# Side-chain changes in a minibinder for a Leptospira PF08922 domain protein

The binding site on the PF08922 domain protein from Leptospira posed a problem of fit. Its aromatic and aliphatic side chains are spread over strands and adjoining loops, among charged residues and exposed backbone groups. A binder has to cover the nonpolar surface without leaving polar groups buried and unpaired.

Target sequence: MNSITIQFQATVWIYPGKGGWHFLTLPIKTSKEVRTILDKMPRSWGMVPVIAQIGVTNWNTSIFPEKNSIKYVLPLKADIRKKEKITVNQKIRVSITIQF

Starting minibinder, 86 residues: NNESKADVAGLDPEEIFARARDRAKKFMKKNGLKPSEVDLEFYMPPPGAGPKPGGPLTASVKIKDKKLSKALQKLLDDYLKFLQSN

The two are predicted to dock like this:
Amino acid sequence: MNSITIQFQATVWIYPGKGGWHFLTLPIKTSKEVRTILDKMPRSWGMVPVIAQIGVTNWNTSIFPEKNSIKYVLPLKADIRKKEKITVNQKIRVSITIQF
Amino acid sequence: NNESKADVAGLDPEEIFARARDRAKKFMKKNGLKPSEVDLEFYMPPPGAGPKPGGPLTASVKIKDKKLSKALQKLLDDYLKFLQSN
């Protein structure tokens, strides 16, 4: 069992649509690190499972690629945003852990 | 598909993609496809610039058998459209 933890900062954005979905976009450098790790793993089916951490809150979620981009996005669920008092346009430090 | 629009109202993107992935797994089981034989990715549209909403959530399918690849791609395209139609 191996794991790697990657830290990054990103600004919260809202997907334009009816769901009010909040995301962080992983920077290019971080996204490339993720892709390097995935090259060493069996294929995931469309989603990359991670353990995310903001502040004192850890949770299981997935990151997804942006269309036509090397970047990944991390969803910020409503309960996590409430716990950590996260709002749109806030710059946040985040850790993600990938197990392989 | 036995899901109603009410059953899928209010899903977030992770829930949408999880359902799409489960539908793909059922297709694979029906057609004798192993996980190693299917490349499946789910995409967020990039943040929109300007007044229009961003694009829809999408999937990309690649299977060596082109007939199966097209079938699964169409199935996921239709299903993702349904999941996002509320």

All structures and effects on binding described here were computed, and none was measured. Each trial altered the best design so far, called the incumbent, and was compared with it.

## Trial 1: D12E and N86Q

On this prediction, D12E with N86Q would leave binding about the same. In a binder loop, Asp12 had only grazed target Trp21 and Lys77, whereas the longer Glu12 lay against Lys77 and hydrogen-bonded to the backbone of target Ala78. The binder's terminal residue 86 remained marginal to target Lys18. The added contacts brought no evident benefit, and neither change was kept.

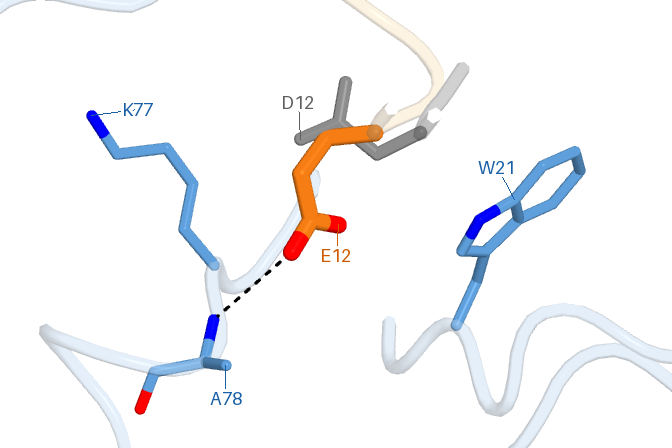
D12E beside target Trp21, Lys77 and Ala78, with the old side chain gray, the new one orange and target residues blue. Dashes in these pictures mark polar contacts in a single prediction; only those that persist from model to model count as bonds in the text.

## Trial 2: R21Q

Given R21Q, the binder was predicted to bind the target much as before. Like the arginine, Gln21 in helix 1 rested on target Trp45 and Met47, and it added a hydrogen bond to the Trp45 backbone. Binder Phe17 lost contact with Met47, possibly offsetting that gain. The starting design remained the incumbent.

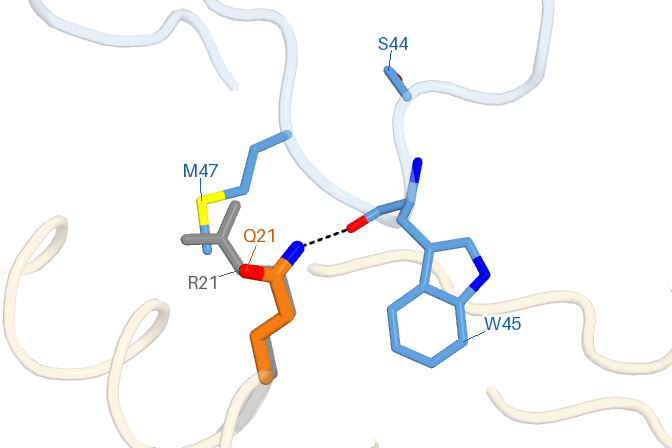
R21Q with target Ser44, Trp45 and Met47.

## Trial 3: D12Y and S36Q

For the D12Y and S36Q variant, predicted binding deteriorated. Binder Tyr12 settled against target Trp21 and Lys77, and binder Glu15 gained a salt bridge to Lys77. In another binder loop, Ser36 had made a backbone hydrogen bond to target Arg43, while Gln36 held no stable contact. That loss may have outweighed the new packing, although the changes were not separated. Both were dropped.

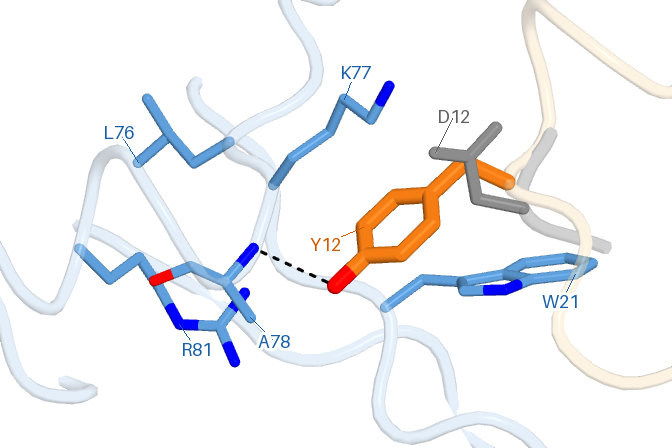
D12Y with target Trp21, Leu76, Lys77, Ala78 and Arg81.

## Trial 4: D12E and R21F

With D12E and R21F applied, modelled binding was enhanced. Phe21 in helix 1 took over the arginine's contacts with target Trp45 and Met47, and binder Glu12 again reached target Lys77 and Ala78. Binder Met44 gained target Phe64 and Pro75, while helix 1 gave up some other packing.

An uncharged ring plausibly suits a tryptophan and a methionine better than arginine or glutamine does. The neutral result with D12E in trial 1 fits that reading, but R21F was not tested alone. Both changes entered the incumbent.

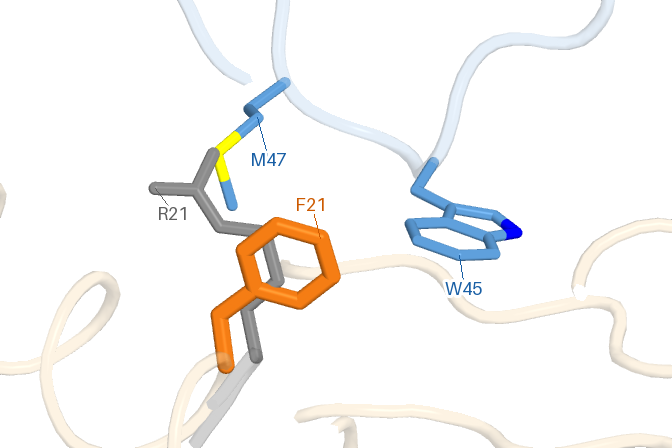
R21F with target Trp45 and Met47.

## Trial 5: L40F and Q84H

The prediction was that L40F with Q84H would make binding much weaker. In binder strand 1, Phe40 turned slight contacts into packing against target Trp45 and a backbone hydrogen bond with target Gly46. In helix 2, His84 kept the glutamine's contact with target Trp21 and hydrogen-bonded to target Tyr15. However, binder Met44, Pro53 and Asn86 lost target Pro75, Tyr15 and Lys18, respectively, suggesting that the local gains disturbed the wider fit. The incumbent stood.

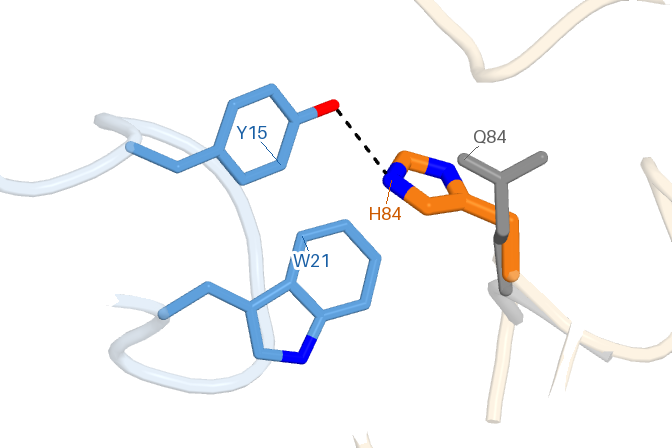
Q84H with target Tyr15 and Trp21.

## Trial 6: P46Y and Q84M

A binder given P46Y and Q84M was expected to bind the target worse. Its loop residue 46 still lay against target Glu66, and its helix residue 84 against target Trp21, but binder Pro53 parted from target Tyr15 and Pro16. Removing a rigid proline may have loosened the loop, though Q84M could also have contributed. Neither change was retained.

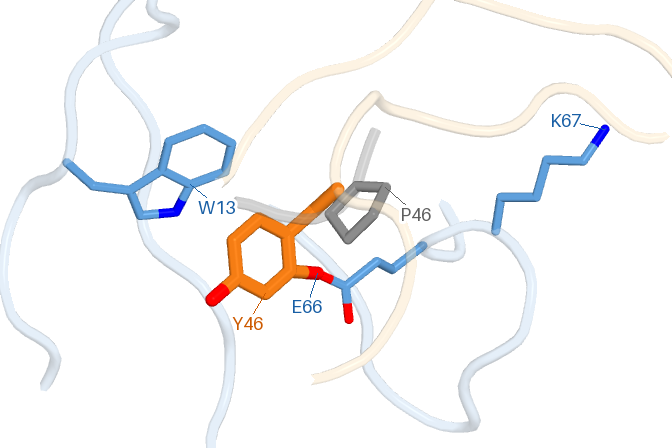
P46Y with target Trp13, Glu66 and Lys67.

## Trial 7: E41T

For the E41T variant, computed binding improved. Glu41 in binder strand 1 had touched target Gly46, whereas Thr41 packed against target Pro65. Binder Phe42 gained target Phe64, although binder Asp39 lost its salt bridge to target Arg43. Threonine is small, uncharged and favors strand geometry, which may suit a segment that pairs with the target backbone. E41T was carried forward.

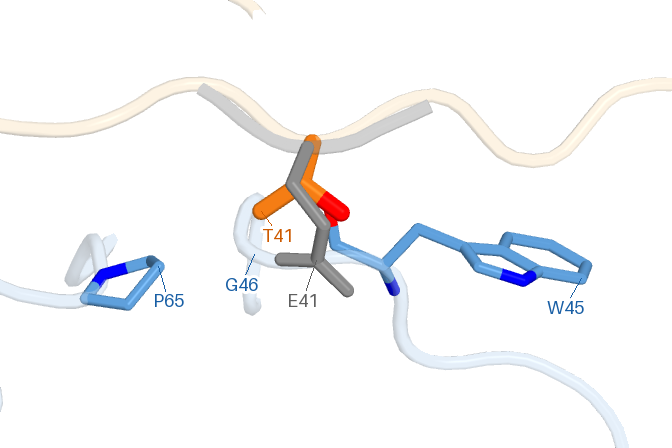
E41T with target Trp45, Gly46 and Pro65.

## Trial 8: P13W

With P13W applied, predicted binding was greatly reduced. Pro13 in binder helix 1 had sat against target Trp21 and Phe23, and the tryptophan reached target Phe64 and Pro75 as well. Meanwhile binder Thr41, Phe42 and Met44 lost target Pro65, Met47 and Pro75, respectively. The bulky ring probably made room for itself at the expense of strand 1. The proline stayed.

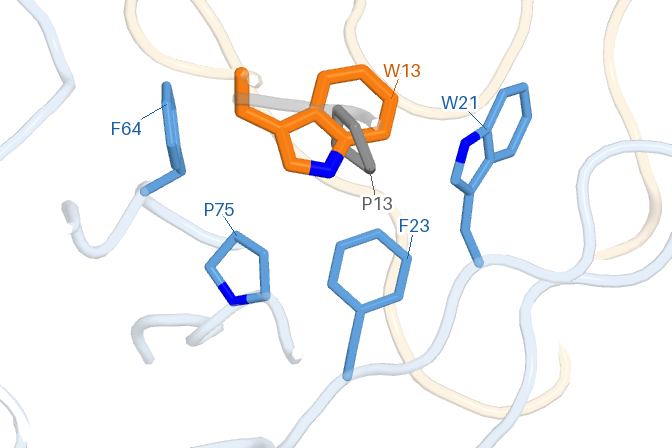
P13W with target Trp21, Phe23, Phe64 and Pro75.

## Trial 9: T41I and A59V

On this prediction, T41I with A59V would weaken binding. Binder Ile41 only brushed target Gly46 and Pro65, giving up the threonine's firmer contact with Pro65. Position 59 in binder strand 2 had no lasting target contact as either residue. A poorer fit at 41 or crowding within the binder at 59 could account for the result. The incumbent was unchanged.

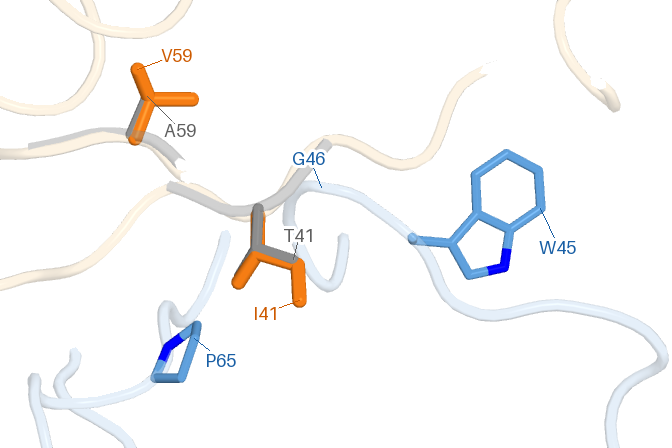
T41I and A59V with target Trp45, Gly46 and Pro65.

## Trial 10: L40G and P47A

Given L40G and P47A, the binder was expected to bind about as well as before. Its residue 40 stayed at the fringe of target Trp45, and its loop residue Ala47 kept the proline's contact with target Trp13. Gains by binder Glu14 and Ala24 accompanied lost packing against target Met47 and Pro65. Smaller side chains thus appeared tolerable at both positions, but were not adopted.

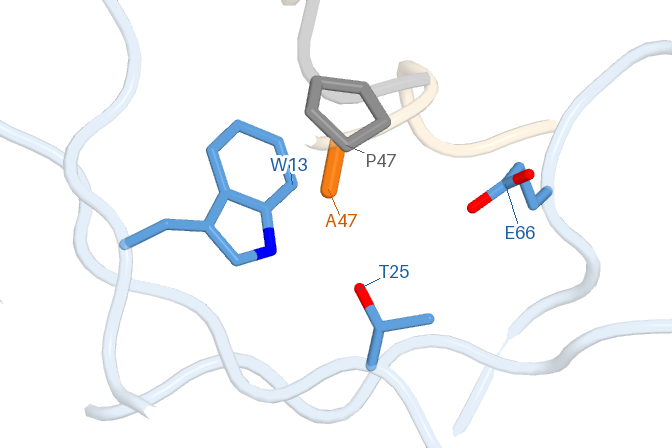
P47A with target Trp13, Thr25 and Glu66.

## Trial 11: L40F and L57F

For the L40F and L57F variant, modelled binding persisted essentially unchanged. Binder Phe40 engaged target Trp45 more fully than leucine had, and binder loop residue Phe57 added target Phe23 to the existing contact with target Trp21. The preceding loop exchanged one set of contacts with target Tyr15 and Pro16 for another. The incumbent stood. Tolerance of L40F here suggested that the loss in trial 5 involved Q84H or that particular pairing.

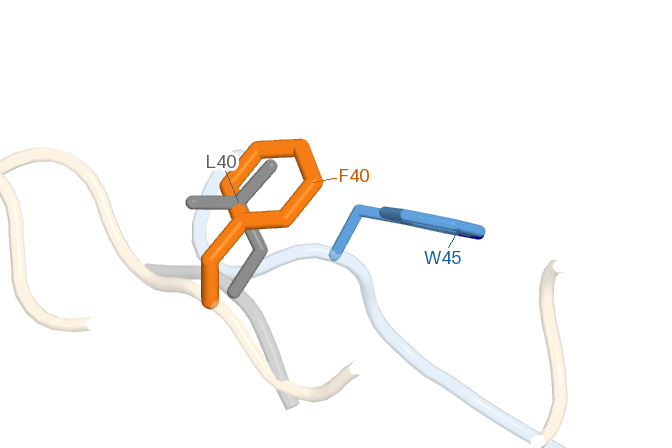
L40F with target Trp45.

## Trial 12: I16V and P47I

With I16V and P47I in place, computed binding was sharply reduced. The shorter Val16 in binder helix 1 still met target Trp21, and binder Ile47 touched target Pro16 in addition to Trp13. Despite some gains elsewhere, binder Phe42 and Met44 both lost target Phe64, and Met44 also lost target Pro75. Disruption of this hydrophobic center was a plausible cause, attributable to neither change alone. Both were discarded.

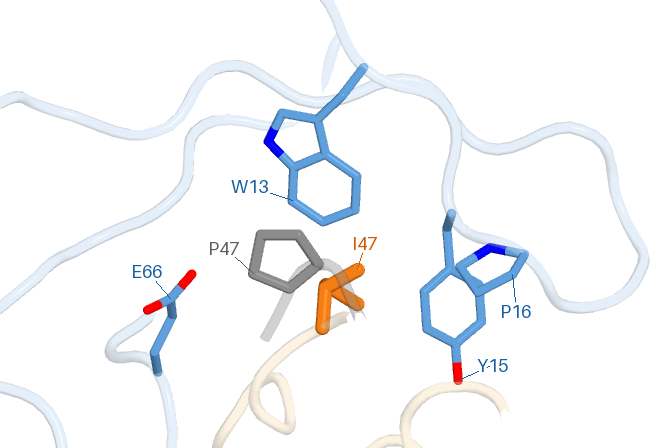
P47I with target Trp13, Tyr15, Pro16 and Glu66.

## Trial 13: L40W and T41Y

As modelled, L40W with T41Y would make binding far weaker. Binder Trp40 gained packing against target Trp45 and a backbone hydrogen bond with target Gly46. Binder Tyr41, however, left target Pro65 and only skimmed target Ser44 and Gly46. As in trial 9, a larger replacement for threonine appeared to fit poorly, though again a second change was present. The incumbent was kept.

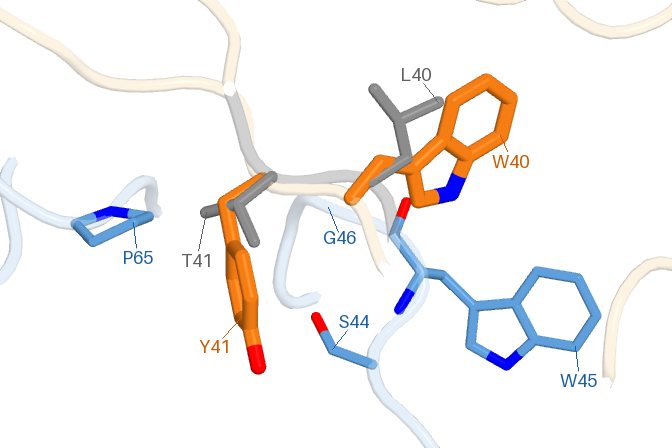
T41Y and L40W with target Ser44, Trp45, Gly46 and Pro65.

## Trial 14: V38L and G50E

Once given V38L and G50E, the binder was predicted to bind the target better. Both lie in binder loops: residue 38 had no persistent target contact before or after, and residue 50 traded a faint contact with target Pro16 for one with target Tyr15. Direct contacts therefore did not explain the gain. The proline-rich loop did appear to reseat, with binder Pro51 meeting target Pro16 and binder Pro56 meeting target Tyr15 and Trp21, as binder Pro45 and Pro53 lost contacts. Both changes were carried forward.

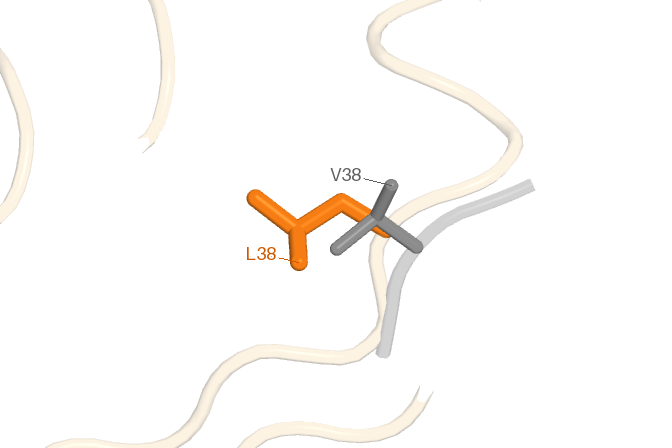
V38L, with no target residue near enough to be drawn.

## Trial 15: F17R and P47V

For the F17R and P47V variant, expected binding declined. Arg17 in binder helix 1 kept the phenylalanine's contact with target Phe64 and added target Met47, while binder Val47 remained on target Trp13. Hydrogen bonds from binder Leu11 to target Trp21 and from binder Glu14 to target Ser62 disappeared. A charge beside nonpolar residues may have been costly, but its effect was not isolated. Neither change was kept.

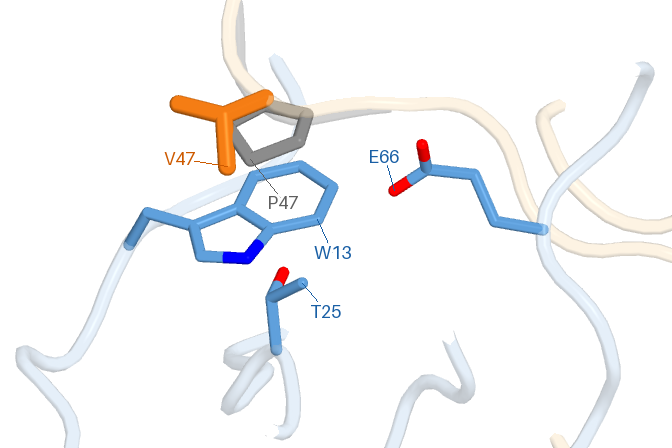
P47V with target Trp13, Thr25 and Glu66.

## Trial 16: E50K and N86Q

With E50K and N86Q applied, predicted binding was roughly maintained. These binder loop positions stayed in only glancing contact with target Tyr15 and Lys18, respectively, and binder Ser85 gained a backbone hydrogen bond to Lys18. The sign of the charge at position 50 apparently mattered little. The incumbent stood.

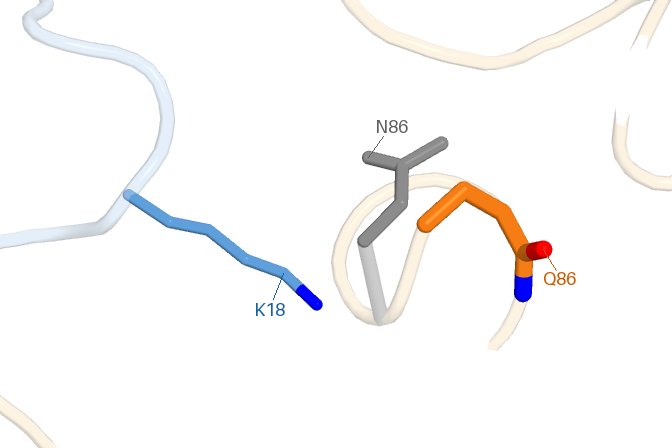
N86Q with target Lys18.

## Trial 17: I16W and A49L

On this prediction, I16W with A49L would weaken binding greatly. Binder helix residue 16 still lay against target Trp21, and binder loop residue 49 against target Tyr15. No contact was lost, so the contacts left the decline unexplained, although strain from the larger side chains was possible. Both changes were rejected.

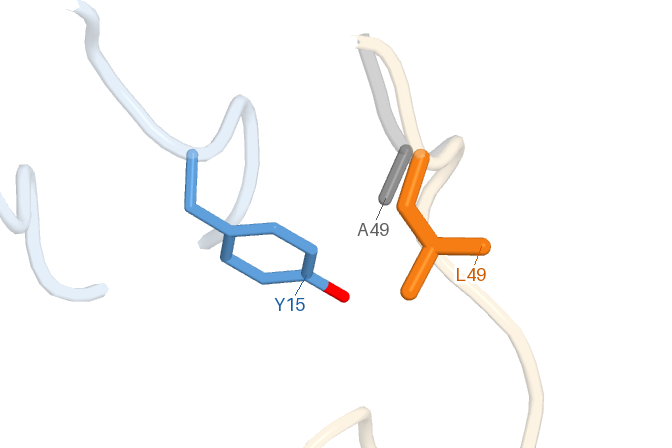
A49L with target Tyr15.

## The final design and what the predictions favored

The best design came from trial 14 and carried D12E, R21F, V38L, E41T and G50E. It was predicted to bind far better than the start, and its interface was modelled with confidence.

Final sequence: NNESKADVAGLEPEEIFARAFDRAKKFMKKNGLKPSELDLTFYMPPPGAEPKPGGPLTASVKIKDKKLSKALQKLLDDYLKFLQSN

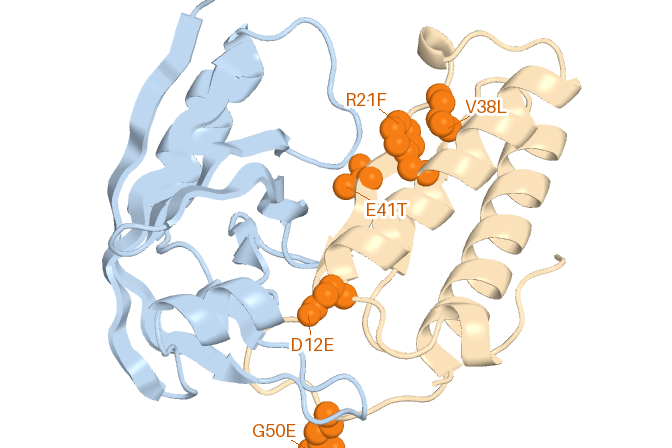
The final complex, with the target pale blue, the binder pale orange and side chains that differ from the start as orange spheres.

The predictions favored a binder whose strand pairs with the backbone of target Gly46, Pro65 and Lys67. On that strand, a compact threonine was preferred at 41, while Phe42 and Met44 covered target Met47, Phe64, Phe23, Val73 and Pro75. Binder helix 1 did best with nonpolar side chains against the target's rings: Pro13 and Ile16 on Trp21, Phe17 on Phe64, and Phe21 on Trp45. Binder Glu14 supplied hydrogen bonds to target Thr61 and Ser62, and a proline-rich loop covered target Trp13, Tyr15 and Pro16.

The predictions disfavored tryptophan at binder position 13. On the less certain evidence of paired changes, they also disfavored larger replacements for Thr41, resizing Ile16, a charge at 17, β-branched residues at 47 and replacing Gln84. Added contacts were a poor guide, particularly when they came at the expense of the packing made by binder residues 41 to 44.